Biochemist: The target is a glutamyl-tRNA amidotransferase sequence from Alphaproteobacteria: MLLDLIKEDLKIAMKAKDTLTVSTLRMVTSAIKNIEINNRISDGSSPVNESQIIQLISKMIKQRKESADIFRTSDRLDLEKKENEEIKIIQKYMPVQIDDNKINSILDVAIEETGSAQIRDMGKVMAFLKDNYSGQMDFGKVSVMLKDKLKS

The starting minibinder is: MDEFFRRIDEMLAKAKTVEEFNEVIKEIERRAAEIEKELEESPDHYAAGNGLEAVRAHMAKVQAVYLKLKAQ

In silico complex, binder last:
């Protein structure tokens, strides 16, 4: 369970007095708790699944990359370094990335599974991909590839 | 935490000099350091973790505003 791994690593970091890892993983577990609370409010029963955690972590990494660029441009290299160190910590929980060749095969399967034939069906295919491959592919890039396939 | 961000935004709106901008950044840095210390001392403080994430994101926003004003 990804959440259990994150919580265990947090405990290890606390014992080691690794303050950066502690604060980073606390920000992660706190964000996961927010998802748990929102799930209870929305439908009253859904636990946090691994796909939601991976999507959260992917968003946290993207935000930190954007902040690092701002800090570099501002000549705040101390803050840029901290952002990059946090990215390294969080990336540990990301799944293995899928290469472009396998993405094409996955797109063919996703089109078949959703019964999609036209560009108006992109939403169905993208939802399928996000449910099954979150964090393993760049969905901005994949949407371009999918559009090209559905045109043909 | 909303009170902190409201106060920071008010300070930012009034800031006219580099020194006043630096004071806004220092205040955000102080708050982040406080929350980091709270997280070390209180493992179950979930609100502090959310607060730190928000403060860190807001610092980047304030720095971006400073860059735009400096370029003018």
């Amino acid at each position: 369970m990804l959440l259990d791994l994150i919580k265990e690593d947090l405990k290890i970091a606390m014992k080691a007095k690794d303050t950066l890892t502690v604060s980073t993983l606390r920000m992660v577990t706190s964000a996961i708790k927010n998802i748990e609370i929102n799930n209870r409010i929305s439908d009253g029963s859904s636990p946090v699944n691994e796909s939601q955690i991976i999507q959260l972590i992917s968003k946290m990494i993207k935000q930190r990359k954007e902040s690092a660029d701002i800090f570099r441009t501002s000549d705040r290299l101390d803050l840029e370094k901290k952002e990059n160190e946090e990215i390294k910590i969080i990336q540990k929980y990301m799944p293995v990335q899928i290469d472009d060749n396998k993405i094409n095969s996955i797109l063919d399967v996703a089109i078949e599974e959703t019964g999609s034939a036209q560009i108006r069906d992109m939403g169905k295919v993208m939802a399928f991909l996000k449910d099954n491959y979150s964090g393993q592919m760049d969905f901005g890039k994949v949407s371009v590839m999918l559009k090209d396939k559905l045109k043909s | 935490m909303d009170e902190f961000f409201r106060r920071i935004d008010e300070m930012l709106a009034k800031a006219k000099t580099v020194e006043e901008f630096n004071e806004v950044i220092k205040e955000i840095e102080r708050r982040a350091a406080e929350i980091e210390k709270e997280l070390e001392e209180s493992p179950d403080h979930y609100a502090a973790g959310n607060g730190l994430e928000a403060v860190r994101a807001h610092m980047a926003k304030v720095q971006a505003v400073y860059l735009k004003l400096k370029a003018q």

How does it sit?

Structural biologist: All structures and outcomes here are computed, with nothing measured in a lab. The binder's third helix lies across a helical face running from target Met27 and Asn34 to Ile70, Phe71 and Ser74. Its second helix adds packing at target Thr19, Ser23 and Arg26, and salt bridges to Arg76 and Lys82.

Biochemist: What does E40Y do in the second helix?

Structural biologist: It is predicted to be neutral. Tyrosine keeps the glutamate's packing on target Thr19 and adds Val22 and a backbone hydrogen bond to Arg26. Binder Glu53 loses touch with target Met27, perhaps offsetting that gain.

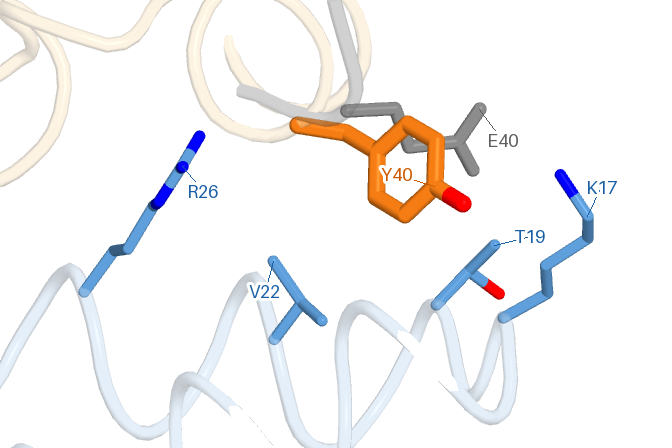
E40Y near target Thr19, Val22 and Arg26, with the old side chain gray, the new one orange and target residues blue. Dashes in these pictures mark polar contacts in a single prediction; only those that persist from model to model count as bonds in the text.

Biochemist: And L39F, next door?

Structural biologist: That ranks lower. Leucine rests on target Ser23 and Arg26, while the mutant has no reliable placement. The ring may be too bulky there.

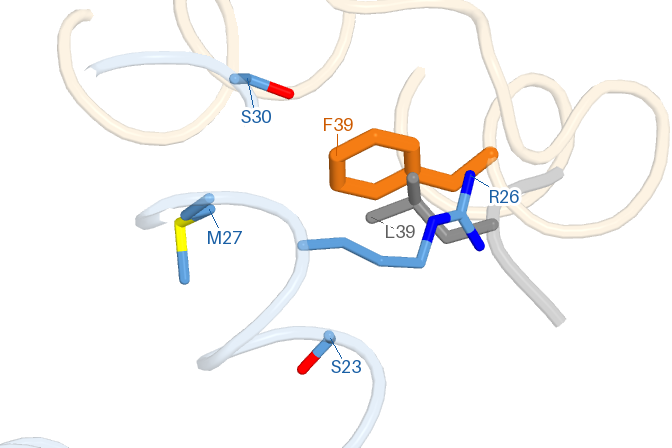
L39F beside target Ser23, Arg26 and Met27.

Biochemist: What about Y46W/N50E, early in the third helix?

Structural biologist: Predicted binding is reduced. Binder Tyr46 and Asn50 hydrogen-bond to target Ser30 and Asn34, respectively. With both replaced, the docking becomes uncertain, and neither change can be blamed alone.

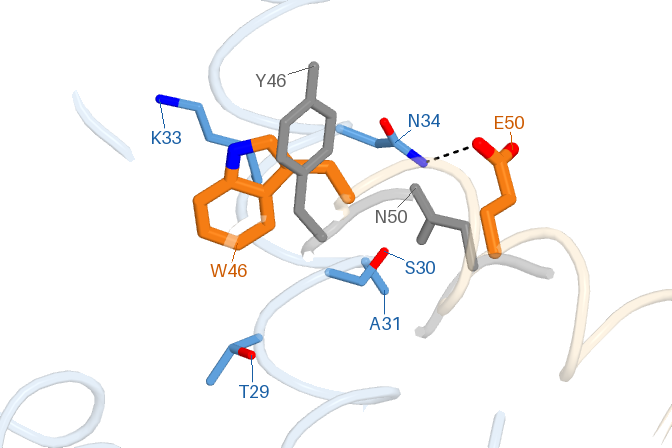
Y46W/N50E with target Ser30, Lys33 and Asn34.

Biochemist: How does L52I fare, further along that helix?

Structural biologist: It is predicted to be deleterious. Leucine packs against target Met27, but isoleucine yields no convincing complex. Branching close to the backbone may suit this helical site poorly.

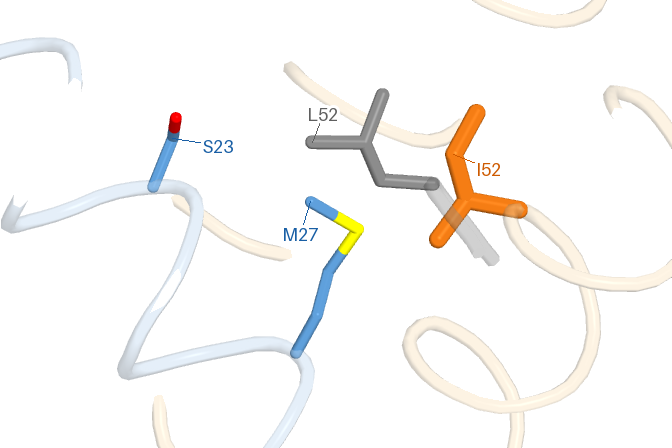
L52I facing target Ser23 and Met27.

Biochemist: And A57K, in the same helix?

Structural biologist: It ranks higher and becomes the baseline. Alanine has no steady contact, and lysine only grazes target Gln63. Neighbouring binder Arg56 gains packing on target Glu83 but loses its salt bridge to Glu86, so the contacts don't clearly explain the benefit.

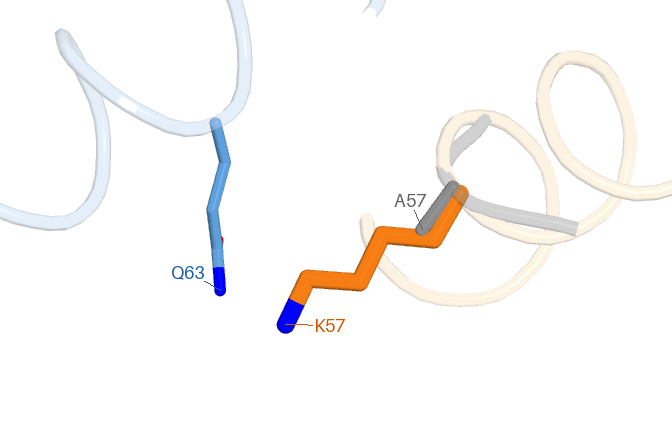
A57K near target Gln63.

Biochemist: What happens with E29D, in the second helix?

Structural biologist: Predicted binding is sharply reduced. Aspartate keeps the salt bridge to target Arg76, but binder Arg56 shifts from target Arg64 and Glu83 toward Lys82 and Glu86. The shorter acid may pull the binder out of position.

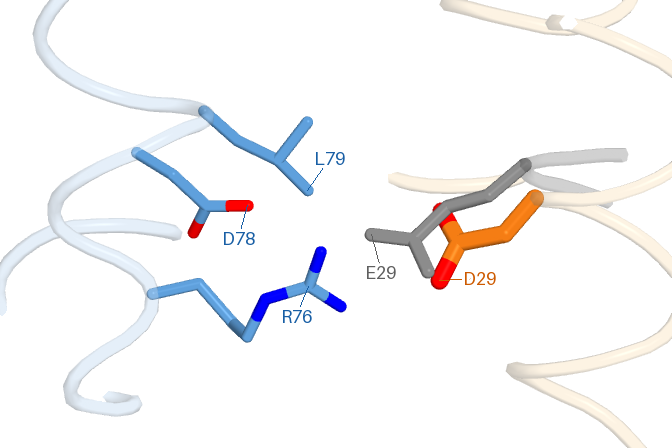
E29D with target Arg76, Asp78 and Leu79.

Biochemist: And E53A, in the middle of the third helix?

Structural biologist: The mutant ranks lower. Alanine still touches target Met27 but loses the glutamate's salt bridge to Arg64, and binder Arg56 again drifts toward target Glu86. That charge pair probably helps align the helix.

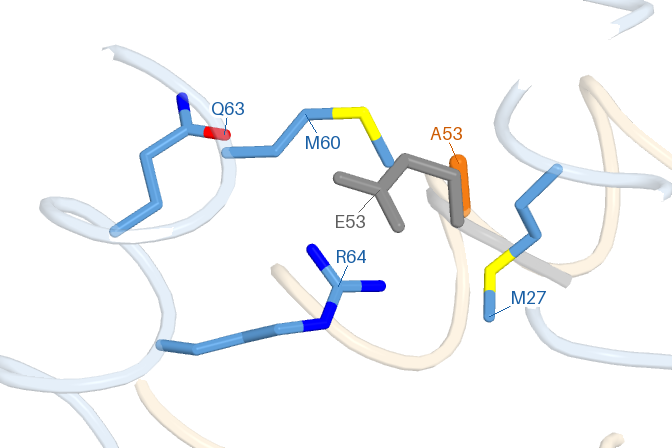
E53A beside target Met27 and Arg64.

Biochemist: What about L67Q, near the binder's C-terminus?

Structural biologist: It is predicted to be deleterious. Leucine covers target Thr73 and Ser74, whereas glutamine keeps only Ser74. A nonpolar side chain seems to pack better here, even against polar residues.

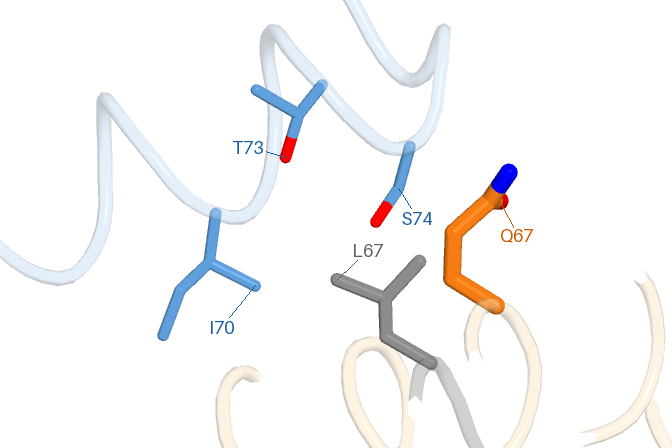
L67Q with target Ile70, Thr73 and Ser74.

Biochemist: And E40F/E53K, one change in each of those helices?

Structural biologist: It ranks far lower, with no dependable binding mode. Position 40 normally packs on target Thr19 and tolerates a tyrosine, so suspicion falls on the lysine, which would put a positive charge beside target Arg64. The pair doesn't isolate that effect.

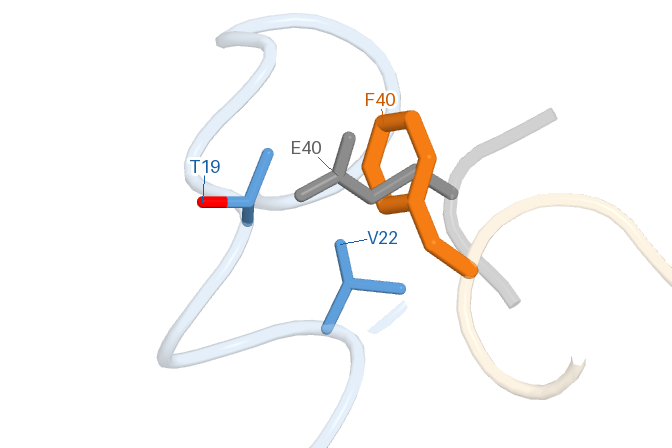
E40F near target Thr19 and Val22.

Biochemist: What does E53F do alone?

Structural biologist: Predicted binding is greatly reduced, and the binder's position is unresolved. Phenylalanine might suit target Met27, but it cannot pair with Arg64, and its bulk may crowd the site.

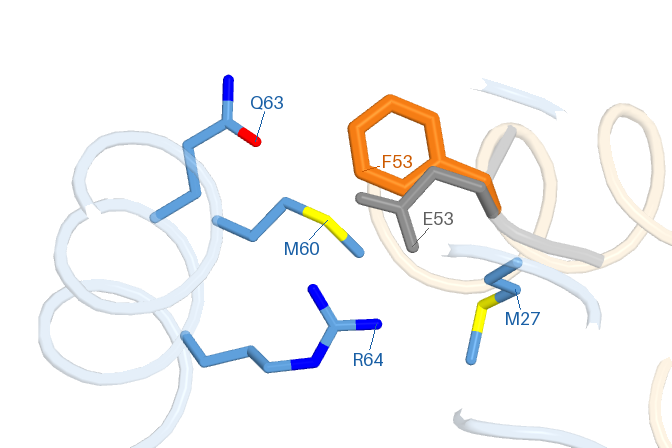
E53F among target Met27, Met60, Gln63 and Arg64.

Biochemist: And D44Y/L52Y, in the connecting loop and third helix?

Structural biologist: Together they are predicted to be strongly deleterious. Binder Asp44 gives up a salt bridge to target Arg26, and a ring replaces the leucine against target Met27. No clear complex emerges, and either change could be responsible.

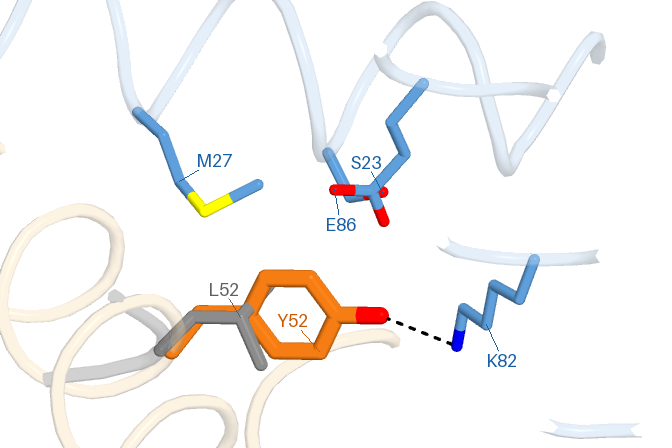
L52Y with target Ser23, Met27, Lys82 and Glu86.

Biochemist: How about E53Y/A60L, both in the third helix?

Structural biologist: That ranks far below the baseline, without a trustworthy docking. The acid facing target Arg64 is gone, and leucine must fit where alanine nestles against target Ser67 and Phe71. Crowding is plausible, though their effects can't be separated.

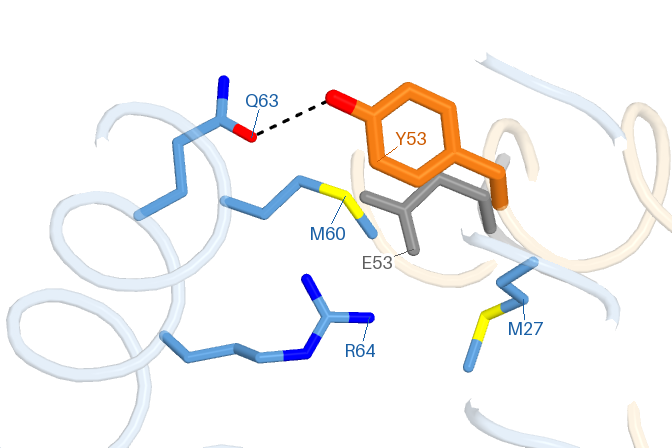
E53Y beside target Met27 and Arg64.

Biochemist: And E41L/Q63W, in the second and third helices?

Structural biologist: Predicted binding is improved, and both changes join the baseline. Tryptophan gives up the glutamine's packing on target Ile70 and hydrogen bond to Ser74, but packs on Phe71, Ser74 and Arg76, while binder Glu29 loses its bridge to Arg76. A broad ring plausibly suits those aromatic and arginine surfaces. Position 41 has no steady contact before or after, but could contribute indirectly.

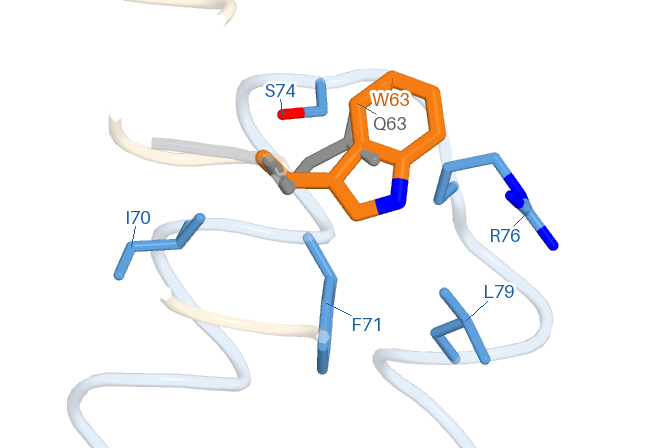
Q63W with target Ile70, Phe71, Ser74 and Arg76.

Biochemist: What about E36N/R56Y, across the same two helices?

Structural biologist: It ranks much lower, and the arrangement is uncertain. Binder Glu36 only brushes target Lys82, whereas Arg56 hydrogen-bonds to target Ser67 and forms a salt bridge with Glu83. Losing the arginine is the likelier cause, though unproven.

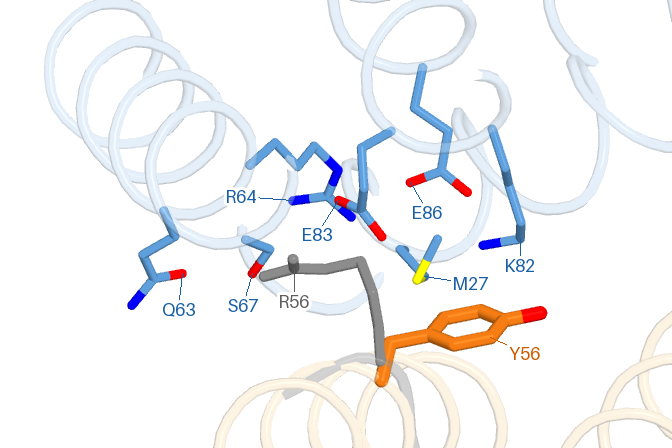
R56Y near target Arg64, Ser67 and Glu83.

Biochemist: And L52R?

Structural biologist: It is predicted to be strongly beneficial and is carried forward. Arginine drops the leucine's contact with target Ser23 but keeps Met27, and comes near the like-charged Lys82. Binder Glu29 regains target Arg76, and binder Tyr66 now packs on target Ser74. A long, flexible side chain may let the whole binder settle better, but the local contacts don't explain so large a gain.

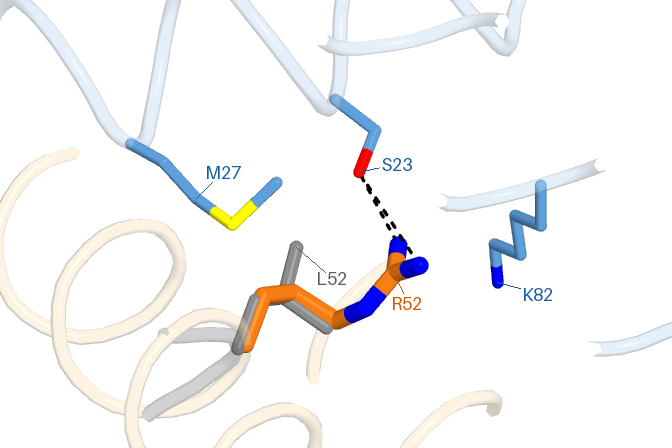
L52R with target Ser23, Met27 and Lys82.

Biochemist: What does E29P/R56M do?

Structural biologist: Predicted binding is severely reduced, leaving no credible complex. The pair removes salt bridges to target Arg76 and Glu83, and proline may also distort the second helix. Any of these could matter.

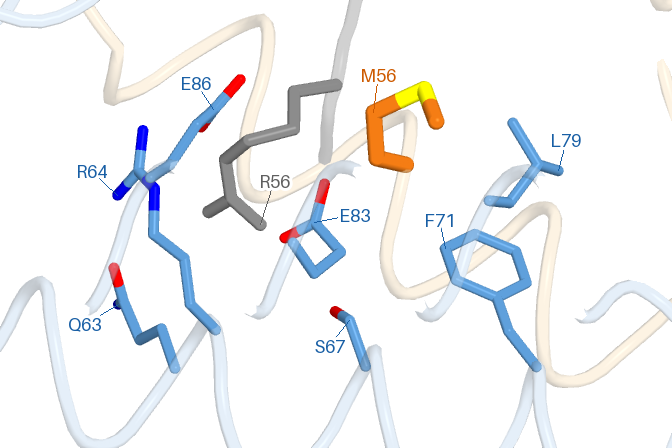
R56M among target Arg64, Ser67 and Glu83.

Biochemist: And G49S, early in the third helix?

Structural biologist: It ranks far lower. Glycine skims target Arg26, Met27 and Ser30. Serine packs on Met27, but binder Tyr46 loses its backbone hydrogen bond to target Ser30, and binder Glu53 and Tyr66 lose packing. Even a small side chain seems to wedge the helices apart.

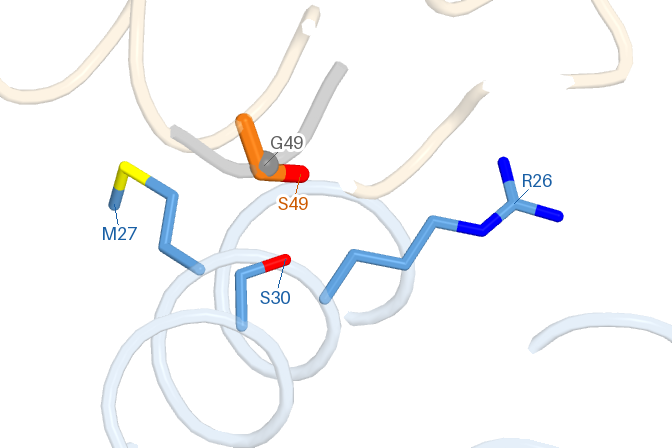
G49S against target Arg26, Met27 and Ser30.

Biochemist: How does R52Y compare?

Structural biologist: It is predicted to be deleterious. Tyrosine keeps target Met27 and adds a hydrogen bond to Glu86, and the second helix gains contacts. However, binder Arg56, Tyr66 and Leu67 lose packing on target Glu83, Ser74 and Ile70, respectively. The rigid ring may tilt the third helix.

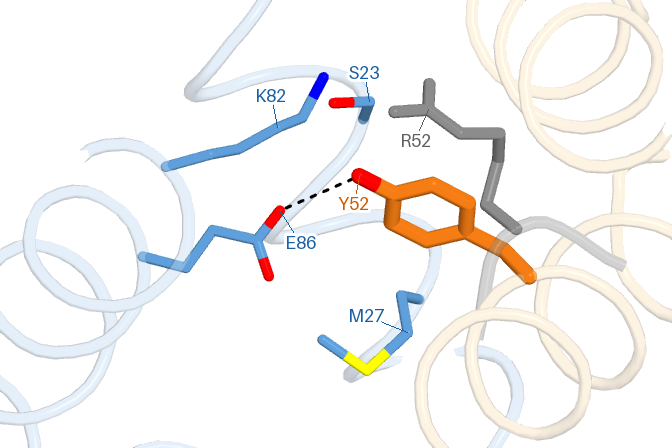
R52Y with target Met27, Lys82 and Glu86.

Biochemist: And K57Q?

Structural biologist: The mutant ranks lower. Both side chains make only glancing contact with target Gln63, so contacts don't explain it. Lysine's advantage over both alanine and glutamine hints that positive charge helps.

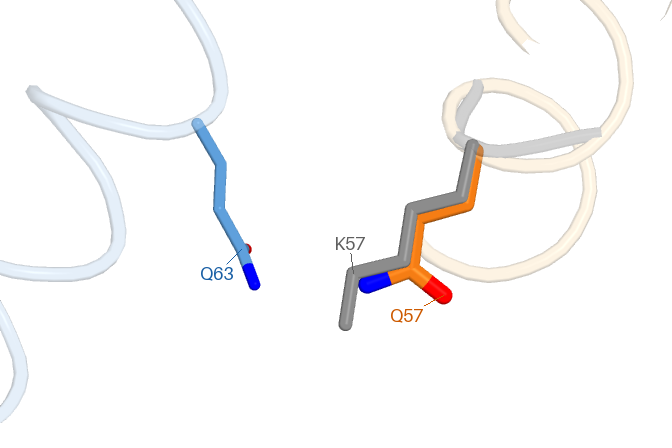
K57Q near target Gln63.

Biochemist: Which design is best overall?

Structural biologist: The one carrying E41L/L52R/A57K/Q63W, which ranks far above the start and has a confidently predicted interface. Its sequence is: MDEFFRRIDEMLAKAKTVEEFNEVIKEIERRAAEIEKELELSPDHYAAGNGREAVRKHMAKVWAVYLKLKAQ

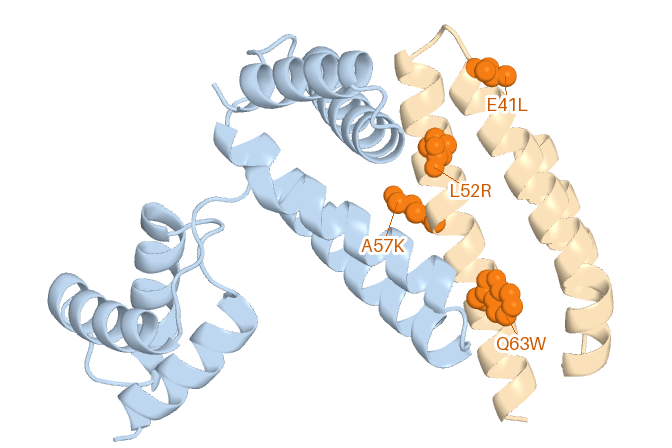
The final complex, with the target pale blue, the binder pale orange and side chains that differ from the start as orange spheres.

Biochemist: So what does this target want from a binder?

Structural biologist: The predictions favor a closely seated third helix. At its start, binder His45, Tyr46 and Asn50 hydrogen-bond to target Arg26, Ser30 and Asn34, and position 49 does best as glycine. In the middle, they favor a flexible arginine at 52 over target Met27, glutamate at 53 for target Arg64, and lysine at 57. Binder Arg56 pairs with target Glu83 and Ala60 fits against target Ser67, though both are changed only in double mutants.

Further along, the favored design has tryptophan at 63 against target Phe71 and Arg76, and nonpolar leucine at 67 against target Ile70 and Thr73. From the second helix, a full-length glutamate at 29 reaches target Arg76.

The predictions argue against rings at binder positions 39, 52 and 53, isoleucine at 52, shortening Glu29, removing the charge at 53 or 57, and making 67 polar. An extra local contact appears to be worth little if the rest of the helix loses its fit.